# Mutating a minibinder against a YceI-like protein

Our target was the lipid/polyisoprenoid-binding YceI-like domain-containing protein from Actinomycetota.

Target sequence: MTVAAFSVVPARSQVRIEARSNVHPIHLRADGLEGEVEVEAGPDGRPELATAAPRGRLSLRVERLRGGNPLEDVELQRQVDGARFPTIEGVLSAVEPLPGAASCYRLRGVVDFRGVARACAGEVALEEDGEGLRLRGEAVFDIRDFGMEPPRVLLLRVEPEVRVTVDLVLEPRP

Starting minibinder: NDEAERLLDGLERIYERLEEAFEEAFPGEDDFDEELIEDDDGNLVLHVRAEDGNEEFFAFTPEEDRILRRVAEALQ

Predicted structure:
């Protein structure tokens, strides 16, 4: 099999976003991620993400991001401006193997958030899971690069640097 | 959430009022330490300290006090 396509299983895939604040840590979560990725069979028959023409995309509806506190969640939704920009979109552009770690990669791509597209990078690990795959990754972002002011409520001030962790369940496309 | 929306709207109005007070009390300053405390009667007061060491205490109307307490409770 030269190239195989895999689809994200929305209900079993999630993103976590962590930020610091002057009061308490901020933890946001969402499920319902959609997307696709193409892989090739590596020399050993294992799935290989680092190809000459990598293809992948990931999409998240901002309305699904929640921290659980009603005030913080409303402020978050105001700041992400979901009425104008209902999704965060990522498109893969380059993949490199990480030295010294099998099935781990550095990804580069473009993230479109709040109508602003930025080149971004992150690291992922790819695992086989039966006939499917599991992809776990993380990246660090500064939300001000996308024109977003850090949320605040009362004296709560959230730092603009956020750590994003994704955990994707992937199934073969028919 | 209707209550969360109303509380955030109320909080925005409080901040807009405080902005004018800050400009009057701390002309030229833009970095502050802020703390919400209670006075001897149990009313909320905002204690503000600028980088130059100047301090001010800002009182709230009864309506503002109620909004601030509801927000603080909701953030728990």
């Amino acid at each position: 099999m030269t190239v195989a396509a895999f689809s994200v299983v929305p209900a079993r895939s999630q993103v976590r976003i962590e930020a610091r604040s002057n009061v308490h840590p901020i933890h946001l979560r969402a499920d319902g991620l959609e997307g696709e990725v193409e892989v090739e069979a590596g020399p050993d028959g294992r799935p290989e993400l680092a190809t000459a023409a990598p293809r992948g995309r990931l999409s998240l509806r901002v309305e699904r991001l929640r921290g659980g506190n009603p005030l913080e969640d409303v402020e978050l939704q105001r700041q992400v401006d979901g009425a104008r920009f209902p999704t965060i979109e990522g498109v893969l552009s380059a993949v490199e193997p990480l030295p010294g770690a099998a099935s781990c990669y550095r990804l580069r791509g473009v993230v479109d958030f709040r109508g602003v597209a930025r080149a971004c990078a992150g690291e992922v690990a790819l695992e086989e899971d039966g006939e499917g795959l599991r992809l776990r990754g993380e990246a660090v972002f500064d939300i001000r690069d996308f024109g977003m002011e850090p949320p605040r409520v009362l004296l709560l001030r959230v730092e603009p640097e956020v750590r994003v962790t994704v955990d994707l369940v992937l199934e073969p496309r028919p | 959430n209707d209550e969360a929306e109303r509380l955030l709207d109320g909080l925005e109005r409080i901040y807009e009022r405080l902005e004018e007070a800050f400009e009057e009390a701390f002309p030229g300053e833009d970095d502050f330490d802020e703390e919400l405390i209670e006075d001897d009667d149990g009313n909320l007061v905002l204690h503000v300290r600028a980088e130059d060491g100047n301090e001010e205490f800002f009182a709230f109307t009864p309506e503002e006090d109620r909004i601030l307490r509801r927000v603080a409770e909701a953030l728990q």

However plausible, the structures and binding effects that follow were all computed, not measured.

## Round 1: Glu5Trp and Leu7Ala

The Glu5Trp, Leu7Ala variant was predicted to bind far less avidly than the starting design, which remained the running best. In the binder's first helix, Glu5 had rested against target Val74 and formed a salt bridge with target Arg78, while Leu7 had grazed target Leu71. The variant could not be placed reliably. Losing the charge pair may have hurt, but we could not separate the two mutations.

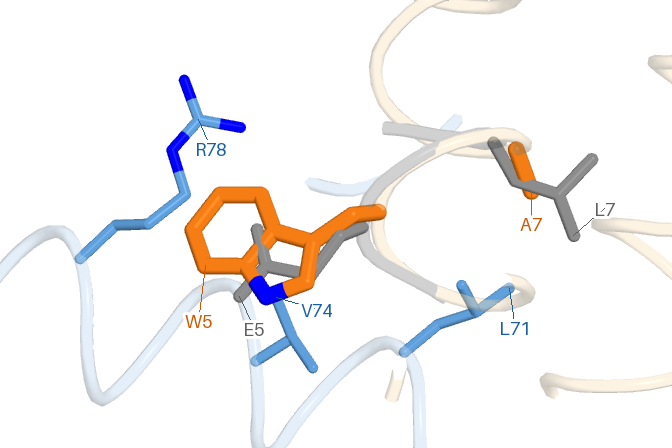
Glu5Trp and Leu7Ala near target Leu71, Val74 and Arg78, with old side chains gray, new ones orange and target residues blue. Only one of the repeated predictions is pictured each time, with dashes for its possible hydrogen bonds; some don't hold up in repeat predictions, and the text doesn't count them.

## Round 2: Tyr15His and Leu68Val

The Tyr15His, Leu68Val variant, set against the running best, was a stronger predicted binder, and both mutations were carried forward. Binder Tyr15 had leaned on target Leu154 and hydrogen-bonded to its backbone, whereas His15 held no consistent contact. In the binder's second helix, Val68 settled against that same leucine, which Leu68 had only brushed. Closer nonpolar packing might explain the gain, though neither mutation was tested alone.

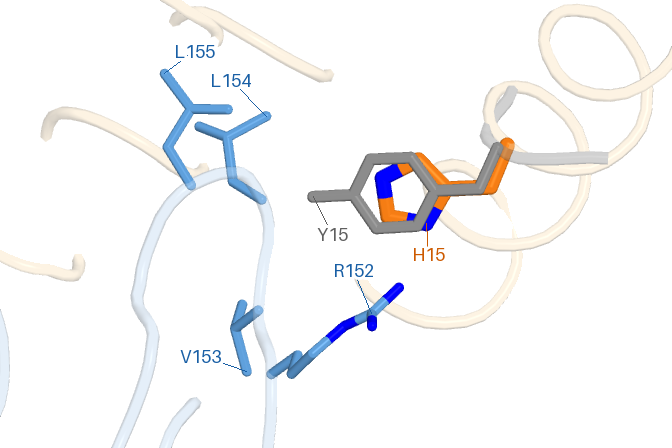
Tyr15His beside target Arg152, Val153, Leu154 and Leu155.

## Round 3: Ala4Phe

The complex with the Ala4Phe variant was modelled as tighter, making this the new running best. Like the alanine, binder Phe4 touched Pro70, Leu71 and Val74 on a target helix, but its ring presumably covered that hydrophobic patch more fully. Other contacts shifted too: binder His15 picked up the backbone hydrogen bond to target Leu154, while binder Leu8 let go of target Val153.

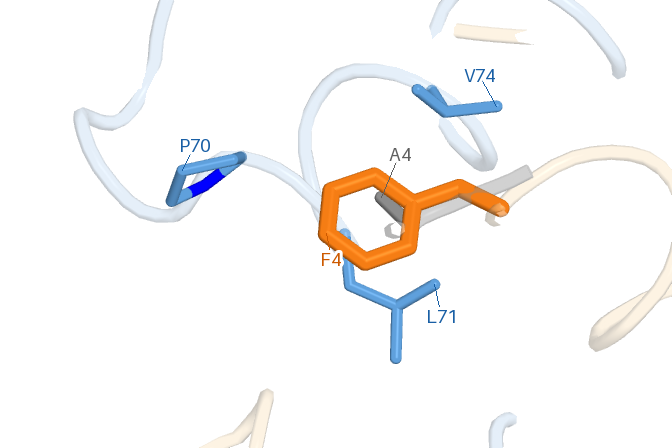
Ala4Phe with target Pro70, Leu71 and Val74.

## Round 4: Phe4Trp and Leu36Ile

Given Phe4Trp and Leu36Ile, the variant was expected to fall far short of the running best. Binder Trp4 kept target Val74 but lost Pro70 and Leu71. On the binder's first strand, Ile36 met target Leu154 as the leucine had. The larger ring may have fitted the patch poorly, although the strand mutation could also have contributed.

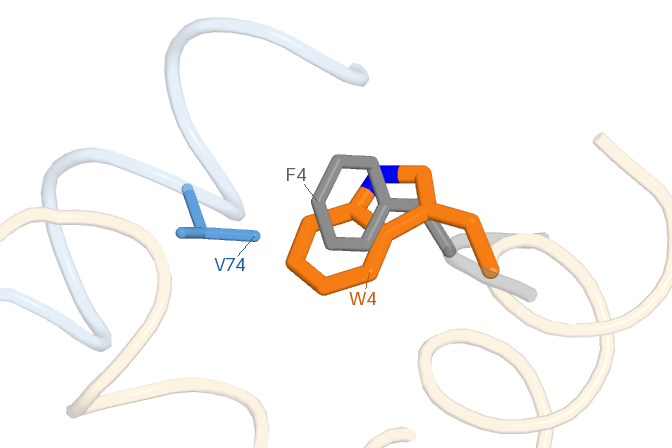
Phe4Trp by target Val74, with the old binder laid onto the new pose.

## Round 5: Phe4Lys and Ala74Gly

Next came Phe4Lys with Ala74Gly, and the prediction was reduced binding. Binder Ala74 had touched target Leu71 and made a backbone hydrogen bond to target Asn69. Neither new residue held a contact, and the binder sat differently. A charged lysine is a poor match for a hydrophobic patch, and glycine tends to loosen helices, so either could have been responsible.

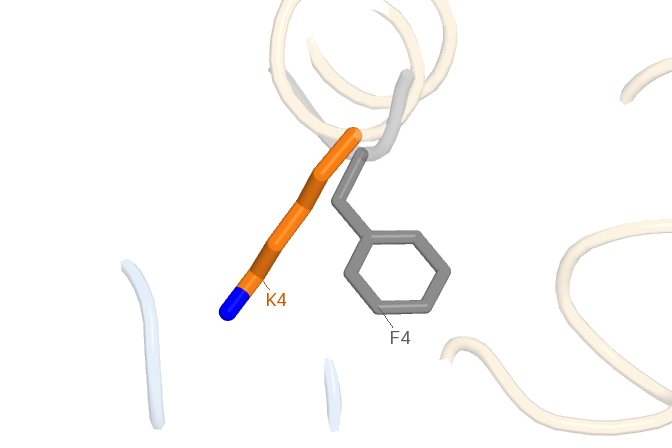
Phe4Lys, with the old binder superimposed on the new pose.

## Round 6: Glu19Asp and Phe22Tyr

The Glu19Asp, Phe22Tyr variant was predicted to bind more avidly and became the running best. Farther along the binder's first helix, Glu19 had hardly engaged target Arg152, but the shorter Asp19 formed a salt bridge with it. Binder Tyr22 just reached target Arg157, where the phenylalanine had made no lasting contact. The new charge pair seemed the likelier benefit, but its effect was never isolated.

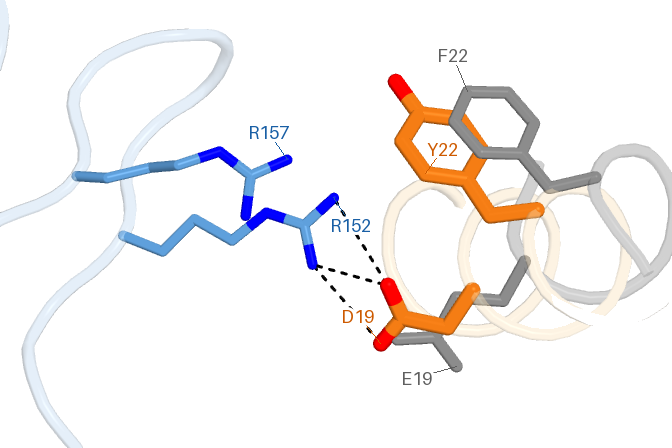
Glu19Asp and Phe22Tyr with target Arg152 and Arg157.

## Round 7: Glu34Gln and Leu75Phe

Set against the running best, the Glu34Gln, Leu75Phe variant was a far weaker predicted binder. Binder Glu34 had paired with target Arg157, and binder Leu75 had nestled among target Leu71, Glu72 and Val153. Now the binder docked differently. Its neutral Gln34 hydrogen-bonded to the target backbone at Val153 and Leu155, and its Phe75 moved to a surface including target Pro70 and Val74. Lost charge, added bulk or both may have displaced it.

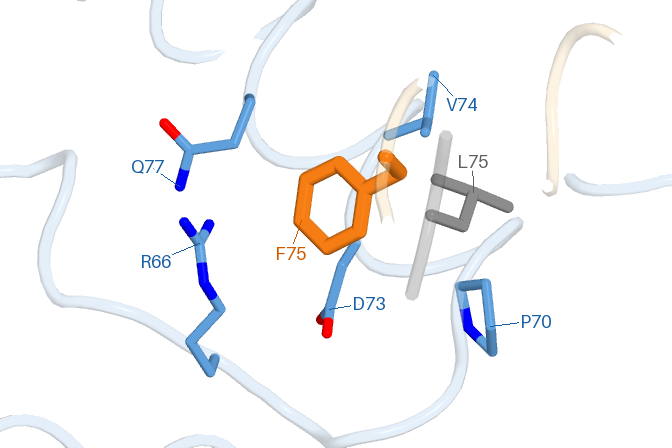
Leu75Phe among target Arg66, Pro70, Asp73, Val74 and Gln77, with the old binder overlaid on the new pose.

## Round 8: Leu36Val

The complex with the Leu36Val variant was computed to be less tight than the running best. Binder Val36 still touched target Leu154 and even added Leu155. However, binder Glu34 lost target Leu155 and Arg157, and binder Val71 lost target Leu154. Shortening one side chain apparently rearranged the packing around this target loop, and new contacts elsewhere did not compensate.

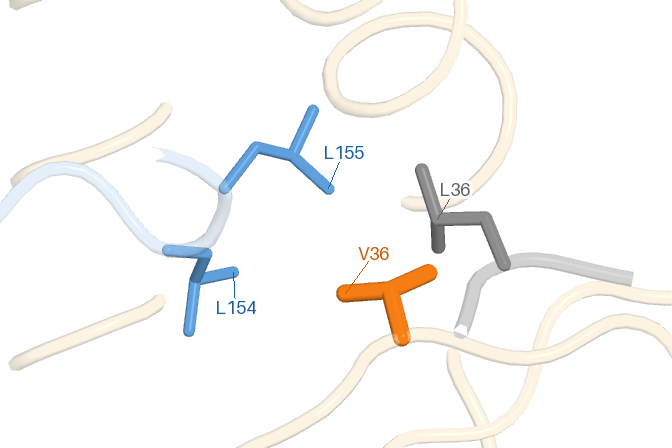
Leu36Val next to target Leu154 and Leu155.

## Round 9: Asp9Glu and Leu11Tyr

With Asp9Glu and Leu11Tyr, binding was expected to fall far below the running best. Binder Asp9 had formed a salt bridge with target Arg78, and binder Leu11 had lain against target Val153 and Leu154. No dependable arrangement emerged for the variant. Since glutamate preserved the charge, the bulkier, more polar tyrosine was the natural suspect, though an unproven one.

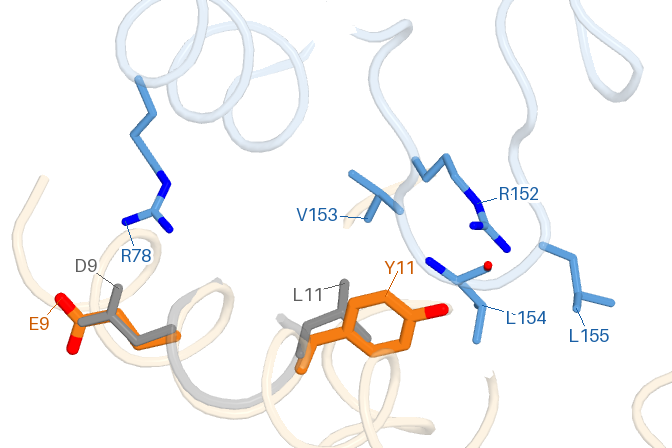
Asp9Glu and Leu11Tyr with target Arg78 and Arg152 through Leu155.

## Round 10: Phe4Met and Leu75Asn

For Phe4Met with Leu75Asn, the prediction was sharply reduced binding. Binder Met4 retained target Leu71 and Val74 but missed Pro70. Binder Asn75 exchanged the leucine's packing for a hydrogen bond to target Asn69. Both mutations gave up nonpolar contact, which that polar bond probably could not repay.

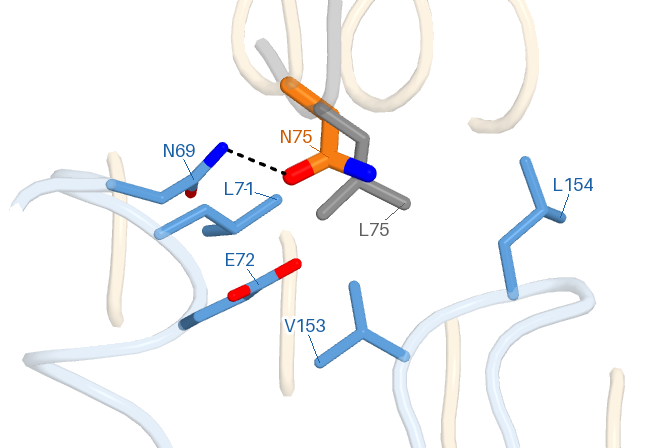
Leu75Asn amid target Asn69, Leu71, Glu72, Val153 and Leu154.

## Round 11: Glu34Ile

The Glu34Ile variant was predicted to bind less avidly than the running best. Binder Ile34 preserved the packing against target Leu155 but could not form the salt bridge to target Arg157. Here we had a single mutation, and it suggested that the negative charge itself mattered at this strand position.

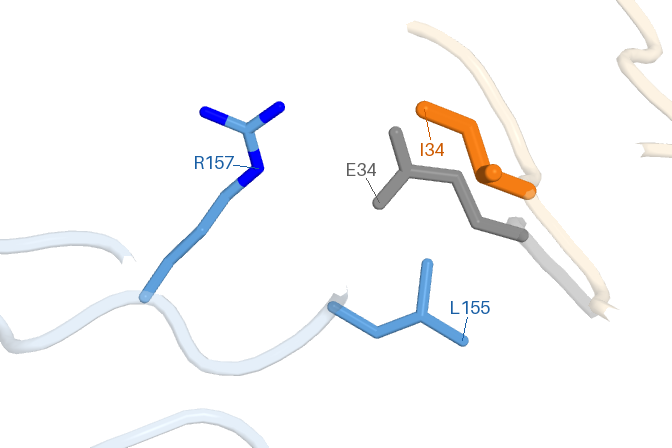
Glu34Ile alongside target Leu155 and Arg157.

## Round 12: Ile37Phe and Ala72Gln

The Ile37Phe, Ala72Gln variant, compared with the running best, was an equivalent predicted binder and was not kept. Binder position 37, on the first strand, made no regular target contact with either side chain. Binder position 72, in the second helix, only skimmed target Leu154 before and after.

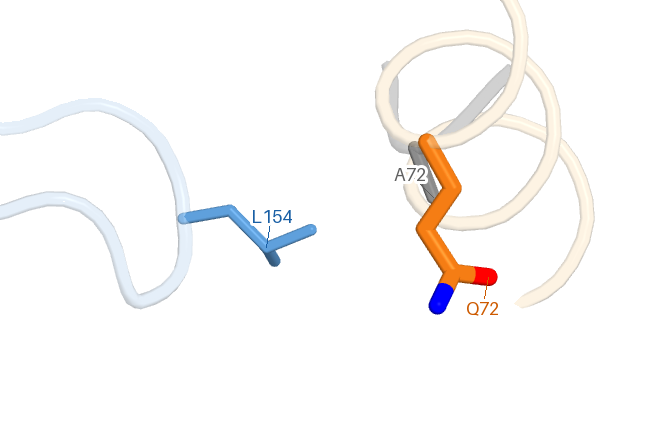
Ala72Gln near target Leu154.

## Round 13: Ile37Phe

The complex with Ile37Phe alone was modelled as about as tight as the running best, which stayed in place. Again, binder residue 37 did not engage the target. An added aromatic ring seemed to offer little without a surface to cover.

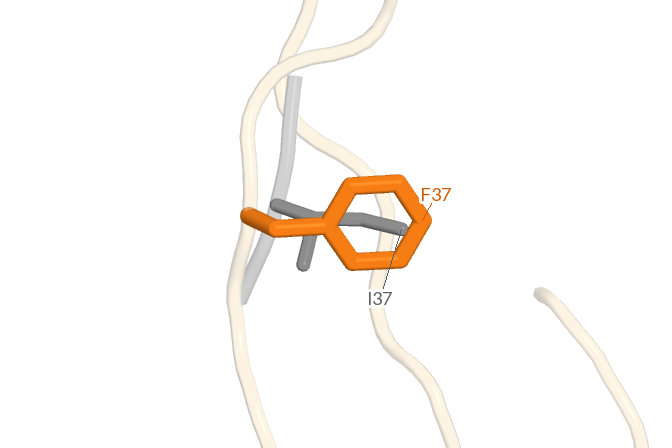
Ile37Phe, with no target residue close enough to draw.

## Round 14: Gly10Ala and Ile37Phe

Given Gly10Ala and Ile37Phe, the variant was expected to roughly equal the running best, and neither mutation was retained. Both positions stayed out of the interface, although binder Leu75 gained a backbone hydrogen bond to target Asn69. Alanine usually suits a helix better than glycine, but any such benefit to the binder's first helix did not show in predicted binding.

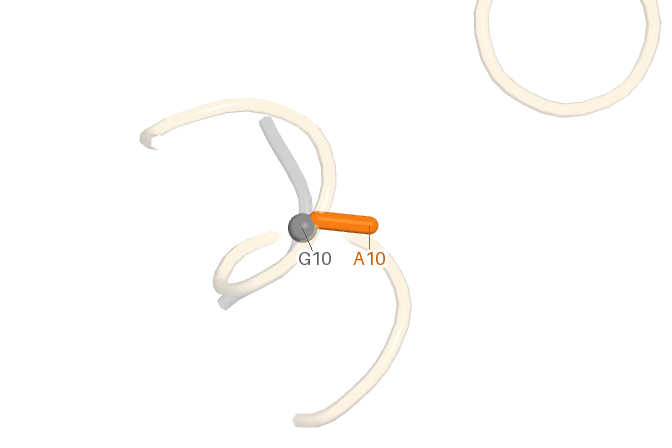
Gly10Ala, with no target residue within drawing range.

## Round 15: Leu8Gly and Tyr22Leu

Then came Leu8Gly with Tyr22Leu, and the prediction was greatly reduced binding. Binder Leu8 had pressed against target Leu71, Val74, Glu75 and Arg78, a surface that glycine scarcely reached. Binder Phe4 and Leu75 also lost some packing, and binder Glu5 lost its salt bridge. Binder Leu22 gave up only a faint touch on target Arg157, so removing Leu8 was probably the larger cost.

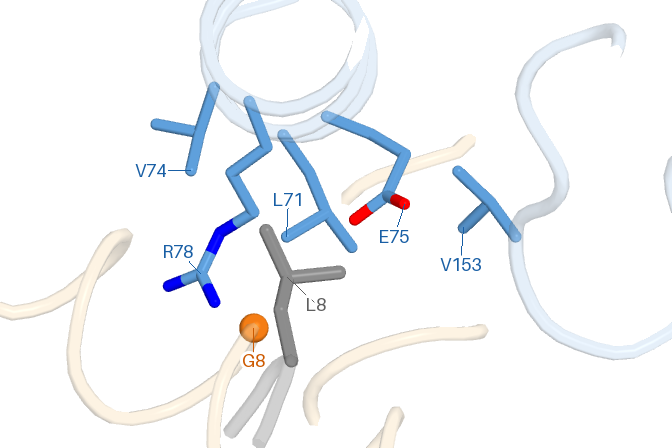
Leu8Gly facing target Leu71, Val74, Glu75, Arg78 and Val153.

## Round 16: Ala72Gln

The Ala72Gln variant was predicted to bind about as well as the running best and was not carried forward. Binder Gln72, like the alanine, merely grazed target Leu154, which suggested a tolerant spot at the edge of the interface.

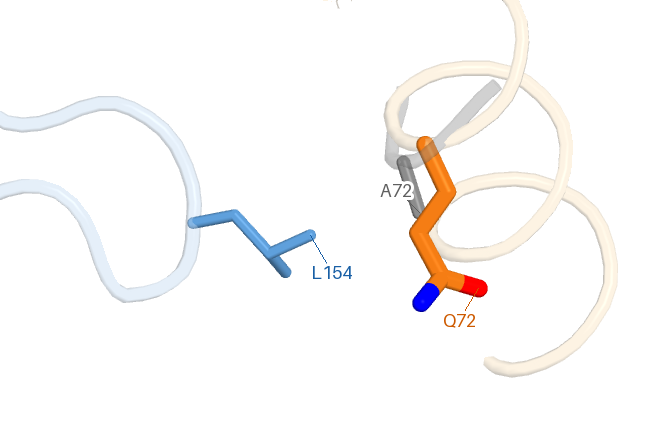
Ala72Gln beside target Leu154.

## Round 17: Thr61Ser

Set against the running best, the Thr61Ser variant was a comparable predicted binder and did not replace it. This binder loop position had no persistent target contact either way, so losing a methyl group presumably mattered little.

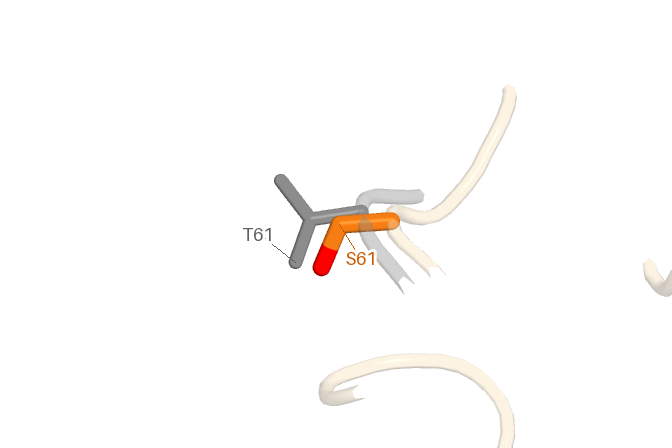
Thr61Ser, with no target residue near enough to show.

## The overall best: Ala4Phe, Tyr15His, Glu19Asp, Phe22Tyr and Leu68Val

The design from round 6 finished on top. It was predicted to bind far better than the start, with a confidently modelled interface.

Final sequence: NDEFERLLDGLERIHERLDEAYEEAFPGEDDFDEELIEDDDGNLVLHVRAEDGNEEFFAFTPEEDRIVRRVAEALQ

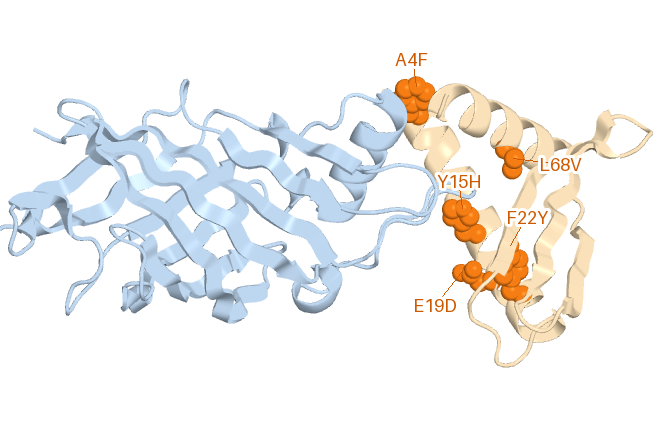
The final complex, with the target pale blue, the binder pale orange and side chains that differ from the start as orange spheres.

## What this target wants from a binder

So what did the predictions favor? First, they favored nonpolar cover for the target helix around Leu71 and Val74, supplied by binder Phe4, Leu8, Ala74 and Leu75. Phenylalanine at position 4 was the only gain isolated as a single mutation.

Second, they favored aliphatic side chains around target Leu154: binder Leu11, Leu36, Val68 and Val71, with binder His15 hydrogen-bonding to that loop's backbone.

Third, they favored acidic partners for the target's arginines. Binder Glu5, Asp9 and Glu12 paired with target Arg78, binder Asp19 with target Arg152, and binder Glu34 with target Arg157.

The substitutions tried at binder positions 10, 37, 61 and 72 made little difference. The predictions argued directly against shortening binder Leu36 or removing the charge of binder Glu34. Less certainly, because these mutations came in pairs, they argued against replacing binder Phe4, Leu8 or Leu75, putting large aromatics at binder positions 5 or 11, or placing glycine at binder position 74.